Target, ribonuclease HII from Campylobacterales: MICGIDEAGRGCICGSMFMCGVLGTEETLENLGIKDSKKLSESKRKAIAQELQILAKQHHIAYHIVEKTATQIDSQGLSACLKSALTEITTYFSSQTHTFIFDGNTTFGLTLKAPQTLQTIIKGDSKHLLIGAASILAKVAKDTQMHQLHEQYPHYNLASNKGYGTKAHIQAISQYGYTPFHRRSFAITPTPKL

Starting antibody Fv: VH: EVQLQQSGAELVKPGASVKLSCTASGFTINDYSIHWVKQRPEQGLEWIGRIMAYKGNAKYDPKFQGKATITADTSSNSAYLQLSSLTSEDTAVYYCSRLSPSLVLGYWGQGTLVTVSA VL: DIQMTQSPSSLSASLGGKVTITCKASQDIYGDLAWYQHKPGKGPRLLIHYASNLQPGIPSRFSGSGSGRDYSFSISNLEPEDIATYYCLQYYSGFTFGGGTKLEIK

This is the structural model for those sequences.
């Protein structure tokens, strides 16, 4: 089995970053619609996450989600939080696989001891079903947190922007200030295109 | 506490069908797939297939397509293996099994002997 | 489909001795290999998963190793209760058992 890893919320100015590892086989995930998940609505992505959770309960796959809060990101730095989350996931699955694949182009300096391997795959969430599953679970965790924070802090449009620094989000910060869940160490910049 | 209790031995004639049961305790079969495994005398183990009761979804090894039918009944917390058109090659012990947290077949029933006698 | 070749088909060894059983897969299975002990009248007992990881409660005299297509299983300090048939199982794609190894202690 292989563990696929991806994160959500790396570039957000509000809320946590979530990283997920999914241990399994591509055969188990083939018919869930993961390949097309980037084209799906939030509600359809949530439905796939529920199916992944059922498969995990049945022991067809396993997953683990690590949260890094805005406070942790501000105090430790984003790269250190990403490296720490990768370490937690690779440690969590160390007795079940030696093979880890992570979306992107860097491991943030994490090197695993042989026989364990950690490989980056650019656009890995489109190329490998286990990374795609990890992406879905991380995004759903992020979206769920943003909906909850929107109910508590409705002026920032968090239910829509998912914690990204849209023009309206930055304007709300200028008018109402930061919440305790904003990453104060981040520059207020436009959200990168997805 | 996880237990799989299988039905008793069967003596059947060639050409007949038989239906074996596997009743779970300590968990619901709606939450865990049930797998079936064949062991012939003096031969190894062969995976037959599995069922996901919550979807009614069965999957089979190609060797058992058309021979085996796996079903489930969540109300009785039981899975079933039906074997059709029995021949002497179907004489075997049949096991049901469930995945463990190690993601592999870790819980097993006691086995059911099927004897196909002309 | 993945085939498993298990060797030898039978073994005879002395109490306190060591035995080694091998399984070869027809393709890379990425360490997705389990070992089972099977005694008559009982269901198989999972000993090792992921080639080398002992299940809880399994004595350390049982060990497994290997990667790629080639895997091995060893029992050291053989005891009378080790009389059984041993099977490997690949679980990378579907489930395929090895042919089994009958262990006798003389």
């Amino acid at each position: 089995m292989i563990c696929g890893i991806d994160e959500a919320g790396r570039g957000c100015i509000c809320g946590s970053m979530f990283m997920c590892g999914v241990l399994g086989t591509e055969e188990t995930l083939e018919n869930l619609g993961i390949k097309d998940s980037k084209k799906l609505s939030e509600s359809k992505r949530k439905a796939i996450a529920q199916e992944l959770q059922i498969l995990a309960k049945q022991h067809h796959i396993a997953y683990h989600i690590v949260e890094k809060t805005a406070t942790q990101i501000d105090s430790q730095g984003l790269s250190a939080c990403l490296k720490s989350a990768l370490t937690e996931i690779t440690t969590y699955f160390s007795s079940q696989t030696h093979t880890f694949i992570f979306d992107g182009n860097t491991t943030f300096g994490l090197t695993l001891k042989a026989p364990q391997t950690l490989q980056t795959i650019i656009k890995g969430d489109s190329k490998h079903l286990l990374i795609g599953a990890a992406s879905i679970l991380a995004k759903v965790a992020k979206d769920t947190q943003m909906h909850q924070l929107h109910e508590q802090y409705p002026h920032y449009n968090l239910a829509s922007n998912k914690g990204y620094g849209t023009k309206a989000h930055i304007q709300a910060i200028s008018q109402y200030g930061y919440t305790p869940f904003h990453r104060r160490s981040f520059a207020i910049t436009p959200t990168p295109k997805l | 506490e996880v237990q799989l209790q299988q039905s008793g031995a069967e003596l059947v004639k060639p050409g007949a069908s038989v239906k074996l049961s596997c009743t779970a305790s300590g968990f619901t079969i709606n939450d865990y797939s049930i797998h079936w495994v064949k062991q012939r005398p003096e031969q190894g183990l062969e995976w037959i297939g599995r069922i996901m009761a919550y979807k009614g979804n069965a999957k089979y090894d190609p060797k058992f397509q058309g021979k085996a039918t796996i079903t489930a009944d969540t109300s009785s917390n039981s899975a079933y293996l039906q074997l059709s058109s029995l021949t002497s090659e179907d004489t075997a012990v049949y096991y049901c099994s469930r995945l463990s947290p190690s993601l592999v077949l870790g819980y097993w029933g006691q086995g059911t002997l099927v004897t196909v006698s002309a | 489909d993945i085939q498993m070749t298990q060797s030898p088909s039978s073994l005879s060894a002395s109490l306190g001795g060591k035995v080694t059983i091998t399984c070869k897969a027809s393709q890379d299975i990425y360490g997705d290999l389990a070992w089972y002990q099977h005694k008559p009248g009982k269901g198989p007992r999972l000993l090792i998963h992921y080639a080398s990881n002992l299940q809880p409660g399994i004595p350390s005299r049982f060990s497994g190793s290997g990667s790629g297509r080639d895997y091995s299983f060893s029992i050291s300090n053989l005891e009378p209760e080790d009389i059984a048939t041993y099977y490997c199982l690949q679980y990378y794609s579907g489930f395929t058992f090895g042919g089994g190894t009958k262990l006798e202690i003389k």

The site centred on a target helix carrying E51, I54, L55, K57 and Q58, and on the following loop, H59 to I61. It also included the target's N-terminal M1, nearby L23, T25 and E27, and a loop from S95 to H98. In the starting design, VH covered the helix and the loop after it, VL faced S95 to H98, and both chains reached M1 and E27. Residues are numbered sequentially along each chain, without an antibody numbering scheme.

All structures and binding effects here came from prediction, and none was measured in a laboratory.

## Step 1: VH S102G

VH S102G was predicted to be highly detrimental to binding relative to the starting design. S102, in CDR-H3, had only grazed target Q96, yet the glycine variant could not be placed on the target with confidence. So faint a contact hardly explains the loss. Glycine gives a backbone extra freedom, and it may have loosened a loop whose neighbouring residues, VH P101 and L103, both rested against the target. Serine stayed.

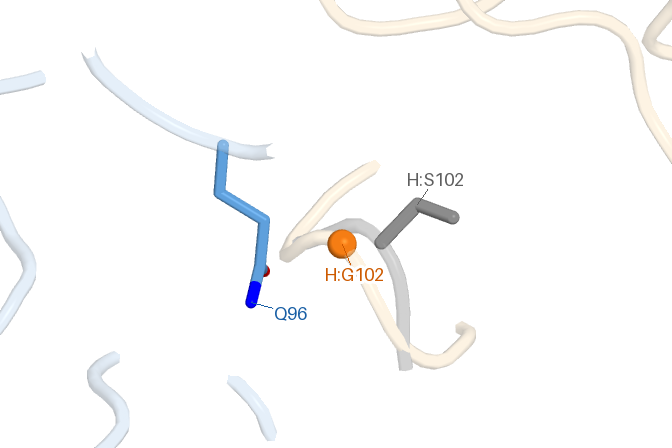
VH S102G near target Q96, with the old side chain in gray, the new one in orange and target residues in blue. Throughout, dashed lines are the polar contacts of just the one model drawn; a bond that most other predictions lack is treated as absent in the text.

## Step 2: VH P101L and VL Y50H

Against the starting design, the variant with VH P101L and VL Y50H lost heavily on predicted affinity. P101, in CDR-H3, had packed against target H59. Y50, in CDR-L2, had lain along target Q96, T97 and H98 and hydrogen-bonded to the H98 backbone. No reliable pose emerged after the edits. Histidine lacks tyrosine's reach and hydroxyl, while leucine lacks proline's rigidity, so either edit could have been responsible. Neither was kept.

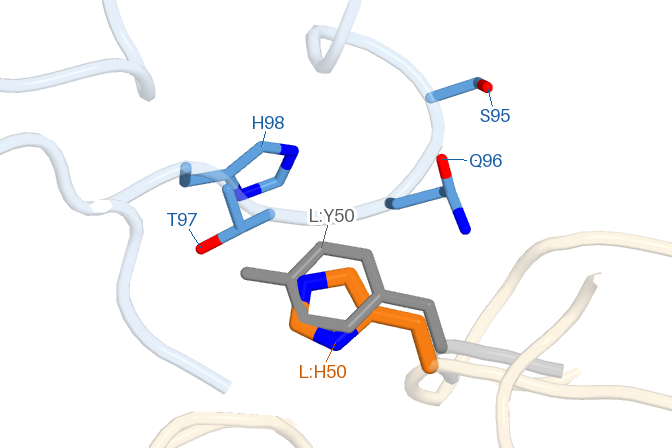
VL Y50H beside target S95, Q96, T97 and H98.

## Step 3: VH D31T

The VH D31T variant was modelled to bind far more weakly than the starting design. D31, in CDR-H1, had packed against target K57 and formed a salt bridge with it, while its backbone hydrogen-bonded to target Q58. With threonine, the position of the antibody became uncertain. Threonine has no charge to offer a lysine, and its branch close to the backbone may also have suited the loop poorly. The edit was dropped.

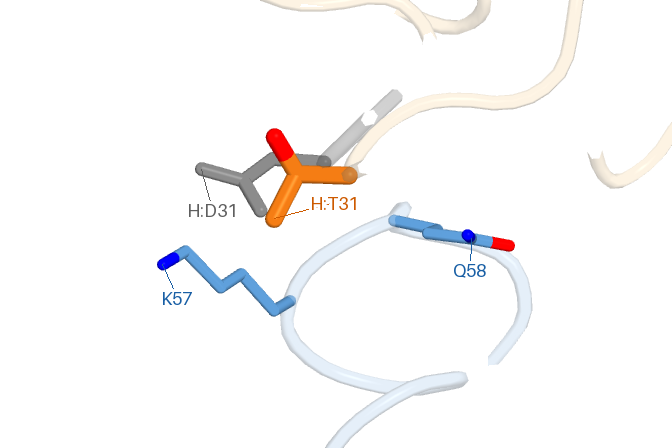
VH D31T with target K57 and Q58.

## Step 4: VL D32L

VL D32L was expected to weaken binding greatly compared with the starting design. D32, in CDR-L1, had sat against target M1 and hydrogen-bonded to its backbone, and the leucine variant yielded no dependable complex. Leucine might look a natural partner for methionine, but its side chain cannot hydrogen-bond. The polar contact at the start of the target chain probably mattered more than added hydrophobic surface. Aspartate remained.

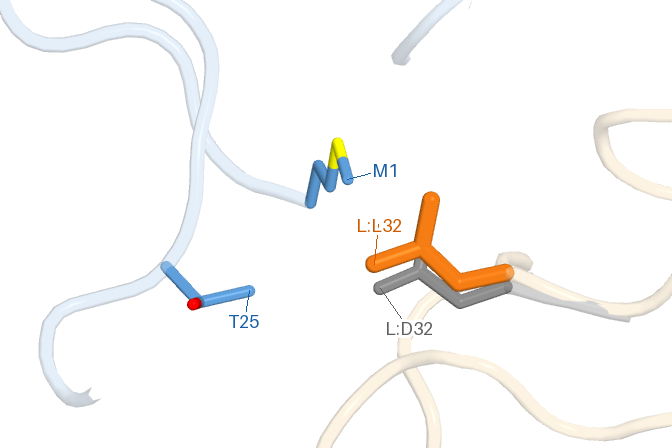
VL D32L near target M1 and T25, with the variant overlaid on the earlier design's pose.

## Step 5: VH Y32M and VL Y50N

Together, VH Y32M and VL Y50N were likely, by the prediction, to be very harmful to binding relative to the starting design. VH Y32, in CDR-H1, had packed against target Q58 and H59, and VL Y50 had covered target Q96 to H98. With both rings gone, the model found no convincing arrangement. Both variants that replaced VL Y50 had now fared badly, which suggested that its broad ring was useful, although each also carried another edit. The starting design stood.

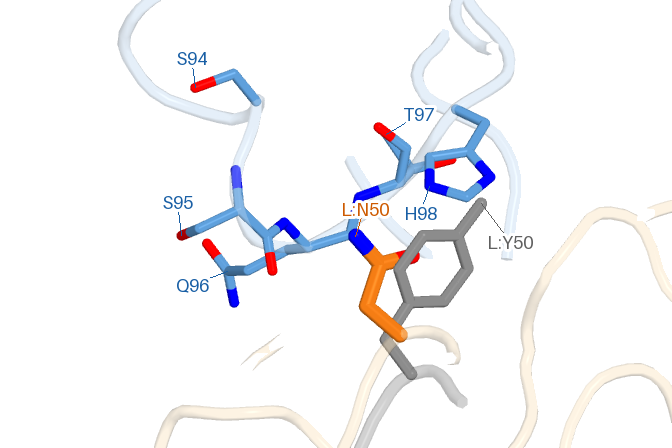
VL Y50N alongside target S94, S95, Q96, T97 and H98.

## Step 6: VH Y32H

Against the starting design, the VH Y32H variant won on predicted affinity. Where tyrosine had packed against target Q58 and H59, histidine only brushed those residues and K57. The contacts therefore do not account for the gain. One possibility is that a compact, polar ring fitted more comfortably against this polar end of the helix. The variant became the best design so far.

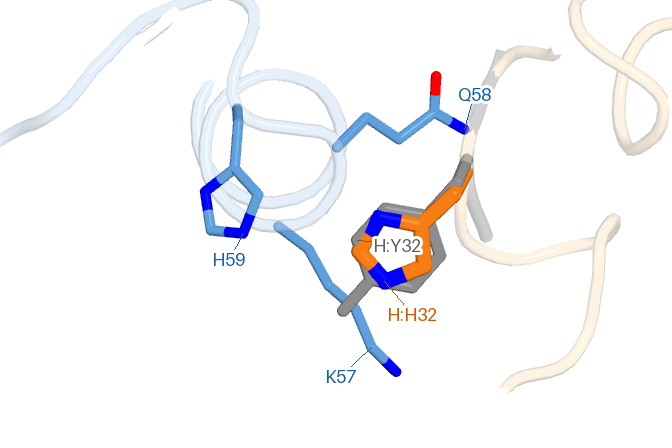
VH Y32H next to target K57, Q58 and H59.

## Step 7: VH M52R and VH L103F

The variant with VH M52R and VH L103F was computed to bind more weakly than the best design so far. M52, in CDR-H2, had packed against target L55 and H60, whereas arginine made only glancing contact with L55 and Q58. In CDR-H3, phenylalanine occupied the same largely hydrophobic patch as L103, formed by target M1, L23, H59, I61 and A62.

Elsewhere, VH Y54 lost its packing on target Q58, and the VL G94 backbone gained a hydrogen bond to target E27. A charged arginine replacing hydrophobic packing is a plausible cause of the decline, but crowding by phenylalanine cannot be excluded. Both edits were discarded.

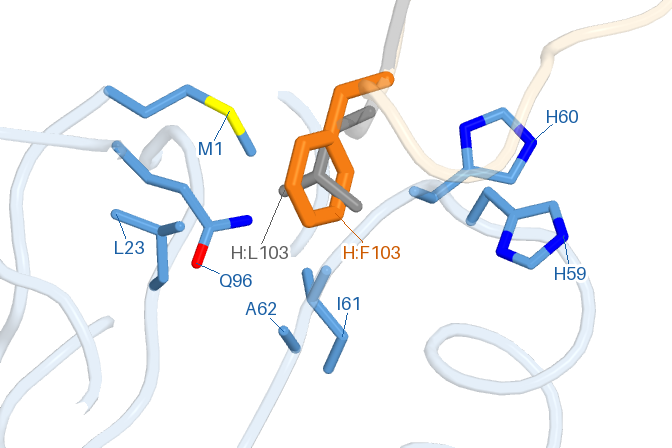
VH L103F among target M1, L23, H59, H60, I61, A62 and Q96.

## Step 8: VH S33R and VL Y92I

VH S33R with VL Y92I was expected to weaken binding severely relative to the best design so far. S33, in CDR-H1, had hydrogen-bonded to target H60, while Y92, in CDR-L3, had only skimmed target M1 and T25. The variant had no trustworthy pose. A long arginine may not have fitted where a small serine approached the target so closely, though the isoleucine could also have contributed. Neither edit went forward.

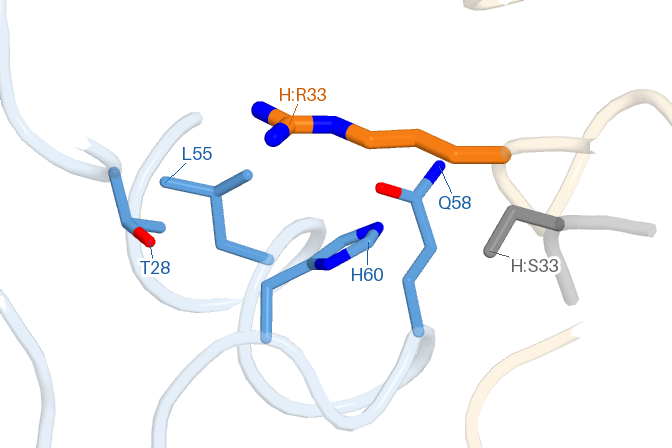
VH S33R with target T28, L55, Q58 and H60.

## Step 9: VH H32F

VH H32F was predicted to be detrimental to binding relative to the best design so far. Phenylalanine restored the packing on target Q58 and H59 that histidine had largely given up, and the VH D31 backbone regained its hydrogen bond to Q58. More contact thus came with a poorer result. Histidine had now outperformed both tyrosine and phenylalanine, consistent with a preference for a smaller, polar ring, and it was retained.

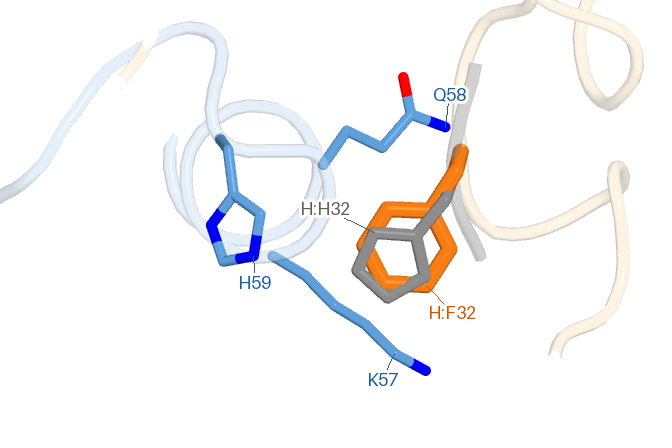
VH H32F next to target K57, Q58 and H59.

## Step 10: VH P101R

Against the best design so far, the VH P101R variant roughly tied on predicted affinity. Arginine packed against target H59 as proline had, presumably using the hydrocarbon part of its side chain, and added a backbone hydrogen bond to target Q96. Meanwhile, VH Y54 lost its packing on target Q58, so gain and loss may have cancelled. The position evidently did not require proline, but the edit was not adopted at this step.

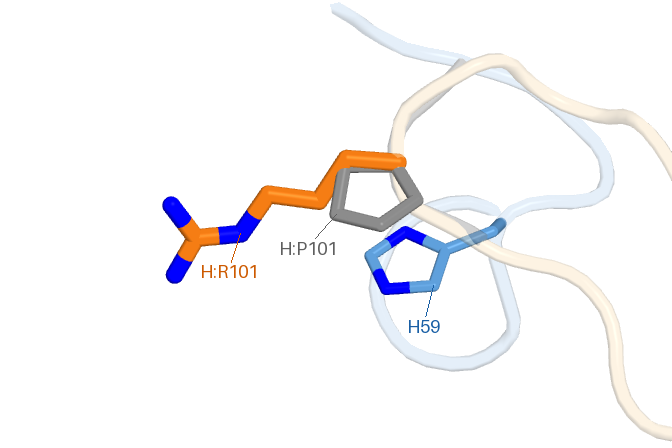
VH P101R beside target H59.

## Step 11: VH L103P and VL G94A

The variant with VH L103P and VL G94A was modelled to show weaker binding than the best design so far. Of the patch that leucine had covered, proline reached only target M1, leaving L23, H59, I61 and A62. In CDR-L3, G94 had been in faint contact with target E27, and alanine formed a backbone hydrogen bond to it. The lost hydrophobic packing seems the likelier cause, although the edits were not tested separately. Both were dropped.

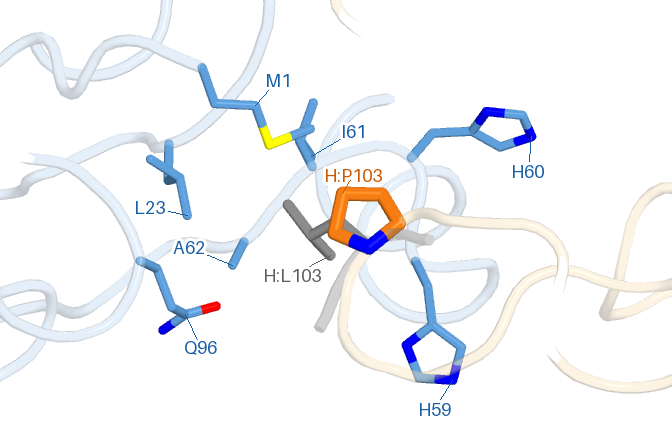
VH L103P among target M1, L23, H59, H60, I61, A62 and Q96.

## Step 12: VH K55Y and VH P101R

VH K55Y combined with VH P101R was expected to improve binding over the best design so far. K55, in CDR-H2, had formed a salt bridge with target E51. Tyrosine replaced it with a hydrogen bond and also packed against E51 and I54. R101 again lay against target H59 and made its backbone hydrogen bond to Q96. Around target Q58, VH D31 and S33 gained backbone hydrogen bonds and VH M52 gained packing, while VH Y54 lost its own.

Because P101R alone had been about neutral, the gain pointed to K55Y, either by itself or in concert with arginine. An exposed salt bridge competes with water and can be worth little, whereas tyrosine can satisfy the same glutamate while covering an adjacent hydrophobic residue. Both edits were carried forward.

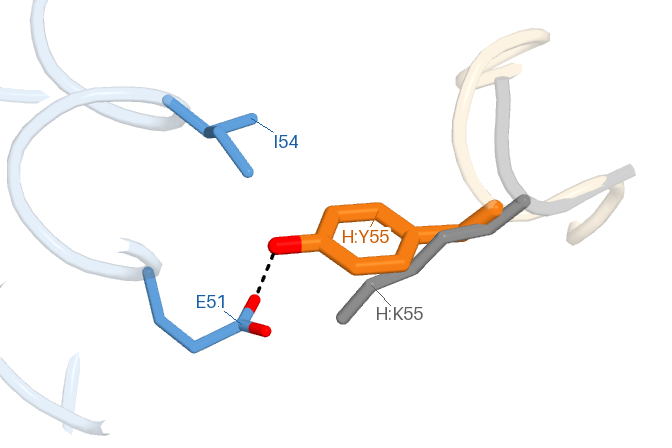
VH K55Y with target E51 and I54.

## Step 13: VL G31W

VL G31W was likely, in the model, to be about neutral for binding relative to the best design so far. G31, in CDR-L1, had made no consistent contact with the target, and tryptophan reached across to pack against target H98. There was room for a large ring, but the added contact brought no clear benefit, perhaps because it lay at the rim of the interface. Glycine stayed at this step.

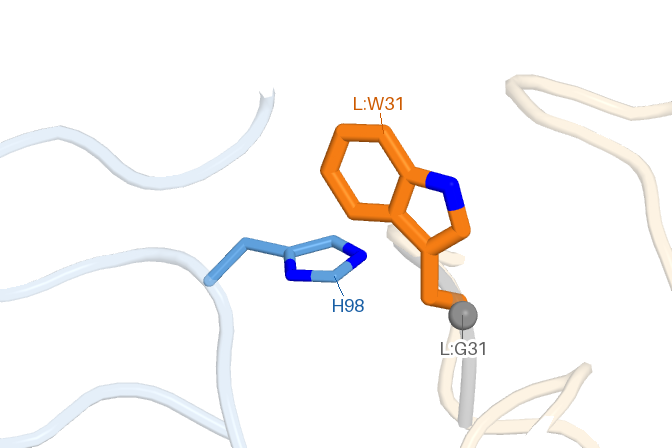
VL G31W beside target H98.

## Step 14: VH D31P and VH Y55H

Against the best design so far, the variant with VH D31P and VH Y55H lost on predicted affinity. Proline preserved the packing on target K57 and the backbone hydrogen bond to Q58, but could not form the salt bridge. Histidine still hydrogen-bonded to target E51, but no longer packed against E51 or I54. The VH N30 and S33 backbones also lost hydrogen bonds to target Q58, as did VL framework residue H49 to the target S95 backbone.

Each edit had kept only part of its predecessor's role, so the decline could not be assigned to just one. Neither was kept.

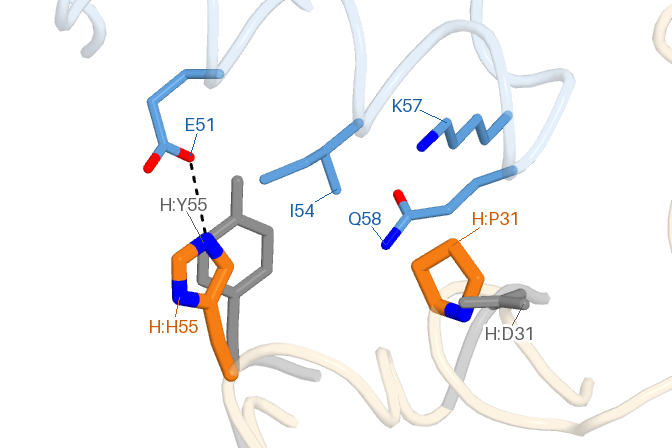
VH D31P and VH Y55H with target E51, I54, K57 and Q58.

## Step 15: VH S33A and VH L103I

The variant with VH S33A and VH L103I was computed to bind less well than the best design so far. Serine had hydrogen-bonded to target H60 and, through its backbone, to Q58, whereas alanine merely grazed both. Isoleucine kept contact with target M1, H59 and I61 and added H60, but gave up L23 and A62. VH H32 gained packing on target H59, while VL H49 lost its hydrogen bond to target S95 and VL N53 its packing there.

The missing hydroxyl, the earlier branching of isoleucine, or both may have spoiled the fit. Serine and leucine remained.

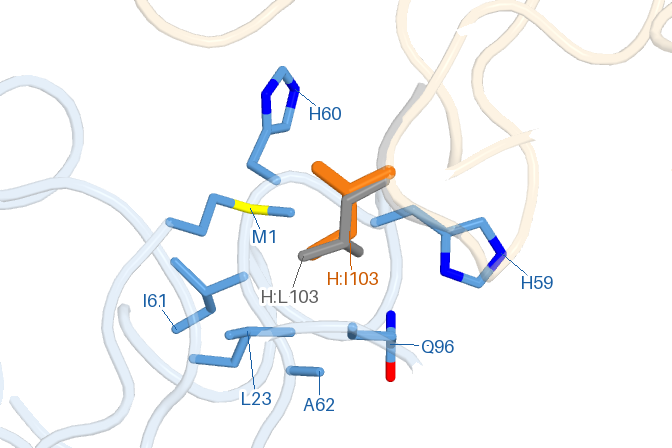
VH L103I among target M1, L23, H59, H60, I61, A62 and Q96.

## Step 16: VL Y91W

VL Y91W was expected to weaken binding relative to the best design so far. Both rings packed against target M1 from CDR-L3, and the differences appeared elsewhere. VH R101 lost its packing on target H59, and VL H49 lost its hydrogen bond to the target S95 backbone. The bulkier tryptophan may have shifted its surroundings without finding any new partner. Tyrosine was retained.

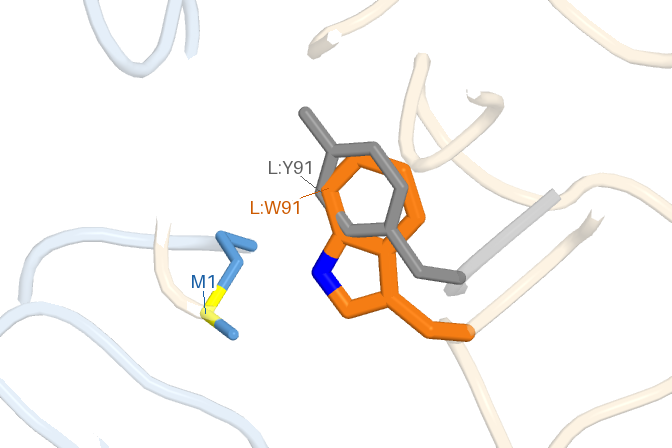
VL Y91W against target M1.

## Step 17: VL G31W and VL Y92P

VL G31W together with VL Y92P was predicted to be beneficial for binding relative to the best design so far. Tryptophan again packed against target H98, which glycine had not reached. Y92 had only lightly touched target T25, whereas proline packed against both M1 and T25. VH L103 lost its contact with target A62.

Since G31W alone had been about neutral, the gain probably came from Y92P or from the pairing. Proline's compact ring may have allowed a closer approach while stiffening CDR-L3. Both edits were kept.

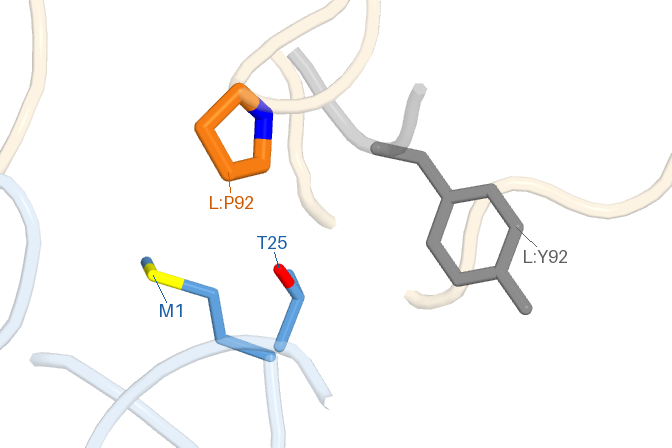
VL Y92P with target M1 and T25, with the earlier binder overlaid on the variant's pose.

## The resulting design and the target's preferences

The best design overall came from step 17: VH: EVQLQQSGAELVKPGASVKLSCTASGFTINDHSIHWVKQRPEQGLEWIGRIMAYYGNAKYDPKFQGKATITADTSSNSAYLQLSSLTSEDTAVYYCSRLSRSLVLGYWGQGTLVTVSA VL: DIQMTQSPSSLSASLGGKVTITCKASQDIYWDLAWYQHKPGKGPRLLIHYASNLQPGIPSRFSGSGSGRDYSFSISNLEPEDIATYYCLQYPSGFTFGGGTKLEIK

It carried VH Y32H, K55Y and P101R, along with VL G31W and Y92P. Its interface was modelled with confidence, and its predicted binding was far better than that of the starting design.

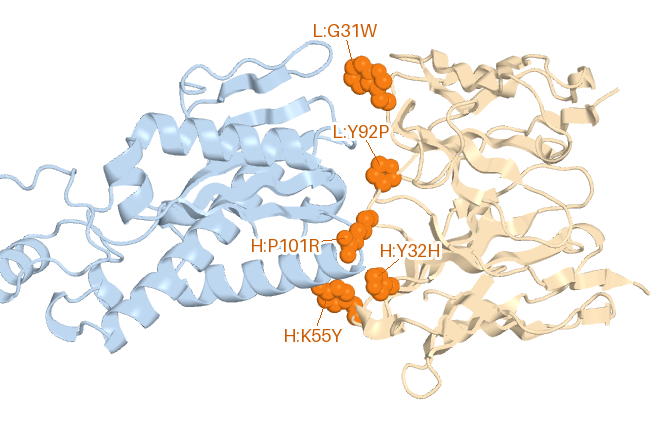
The whole final complex, with the target in pale blue, the binder in pale orange and the side chains that differ from the start as orange spheres.

Along the target helix and the loop after it, the predictions favored an acidic VH D31 opposite K57, a compact polar ring at VH 32 near Q58, and a small hydroxyl at VH 33 for H60. They also favored methionine at VH 52 against Q58 and H60, and a tyrosine at VH 55 that both hydrogen-bonded to E51 and covered I54.

Around target M1, they favored leucine at VH 103 reaching L23 and I61, a hydrogen-bonding aspartate at VL 32, tyrosine at VL 91 and proline at VL 92, the last tested only alongside VL W31. VL Y50 appeared to anchor the target's Q96 to H98 stretch, though it was never edited alone. VH 101 and VL 31 tolerated large side chains without gaining from them individually.

The predictions argued against glycine at VH 102, against giving up the aspartate at VH 31 or VL 32, and against larger rings at VH 32 or VL 91, where fit seemed to matter more than the amount of contact.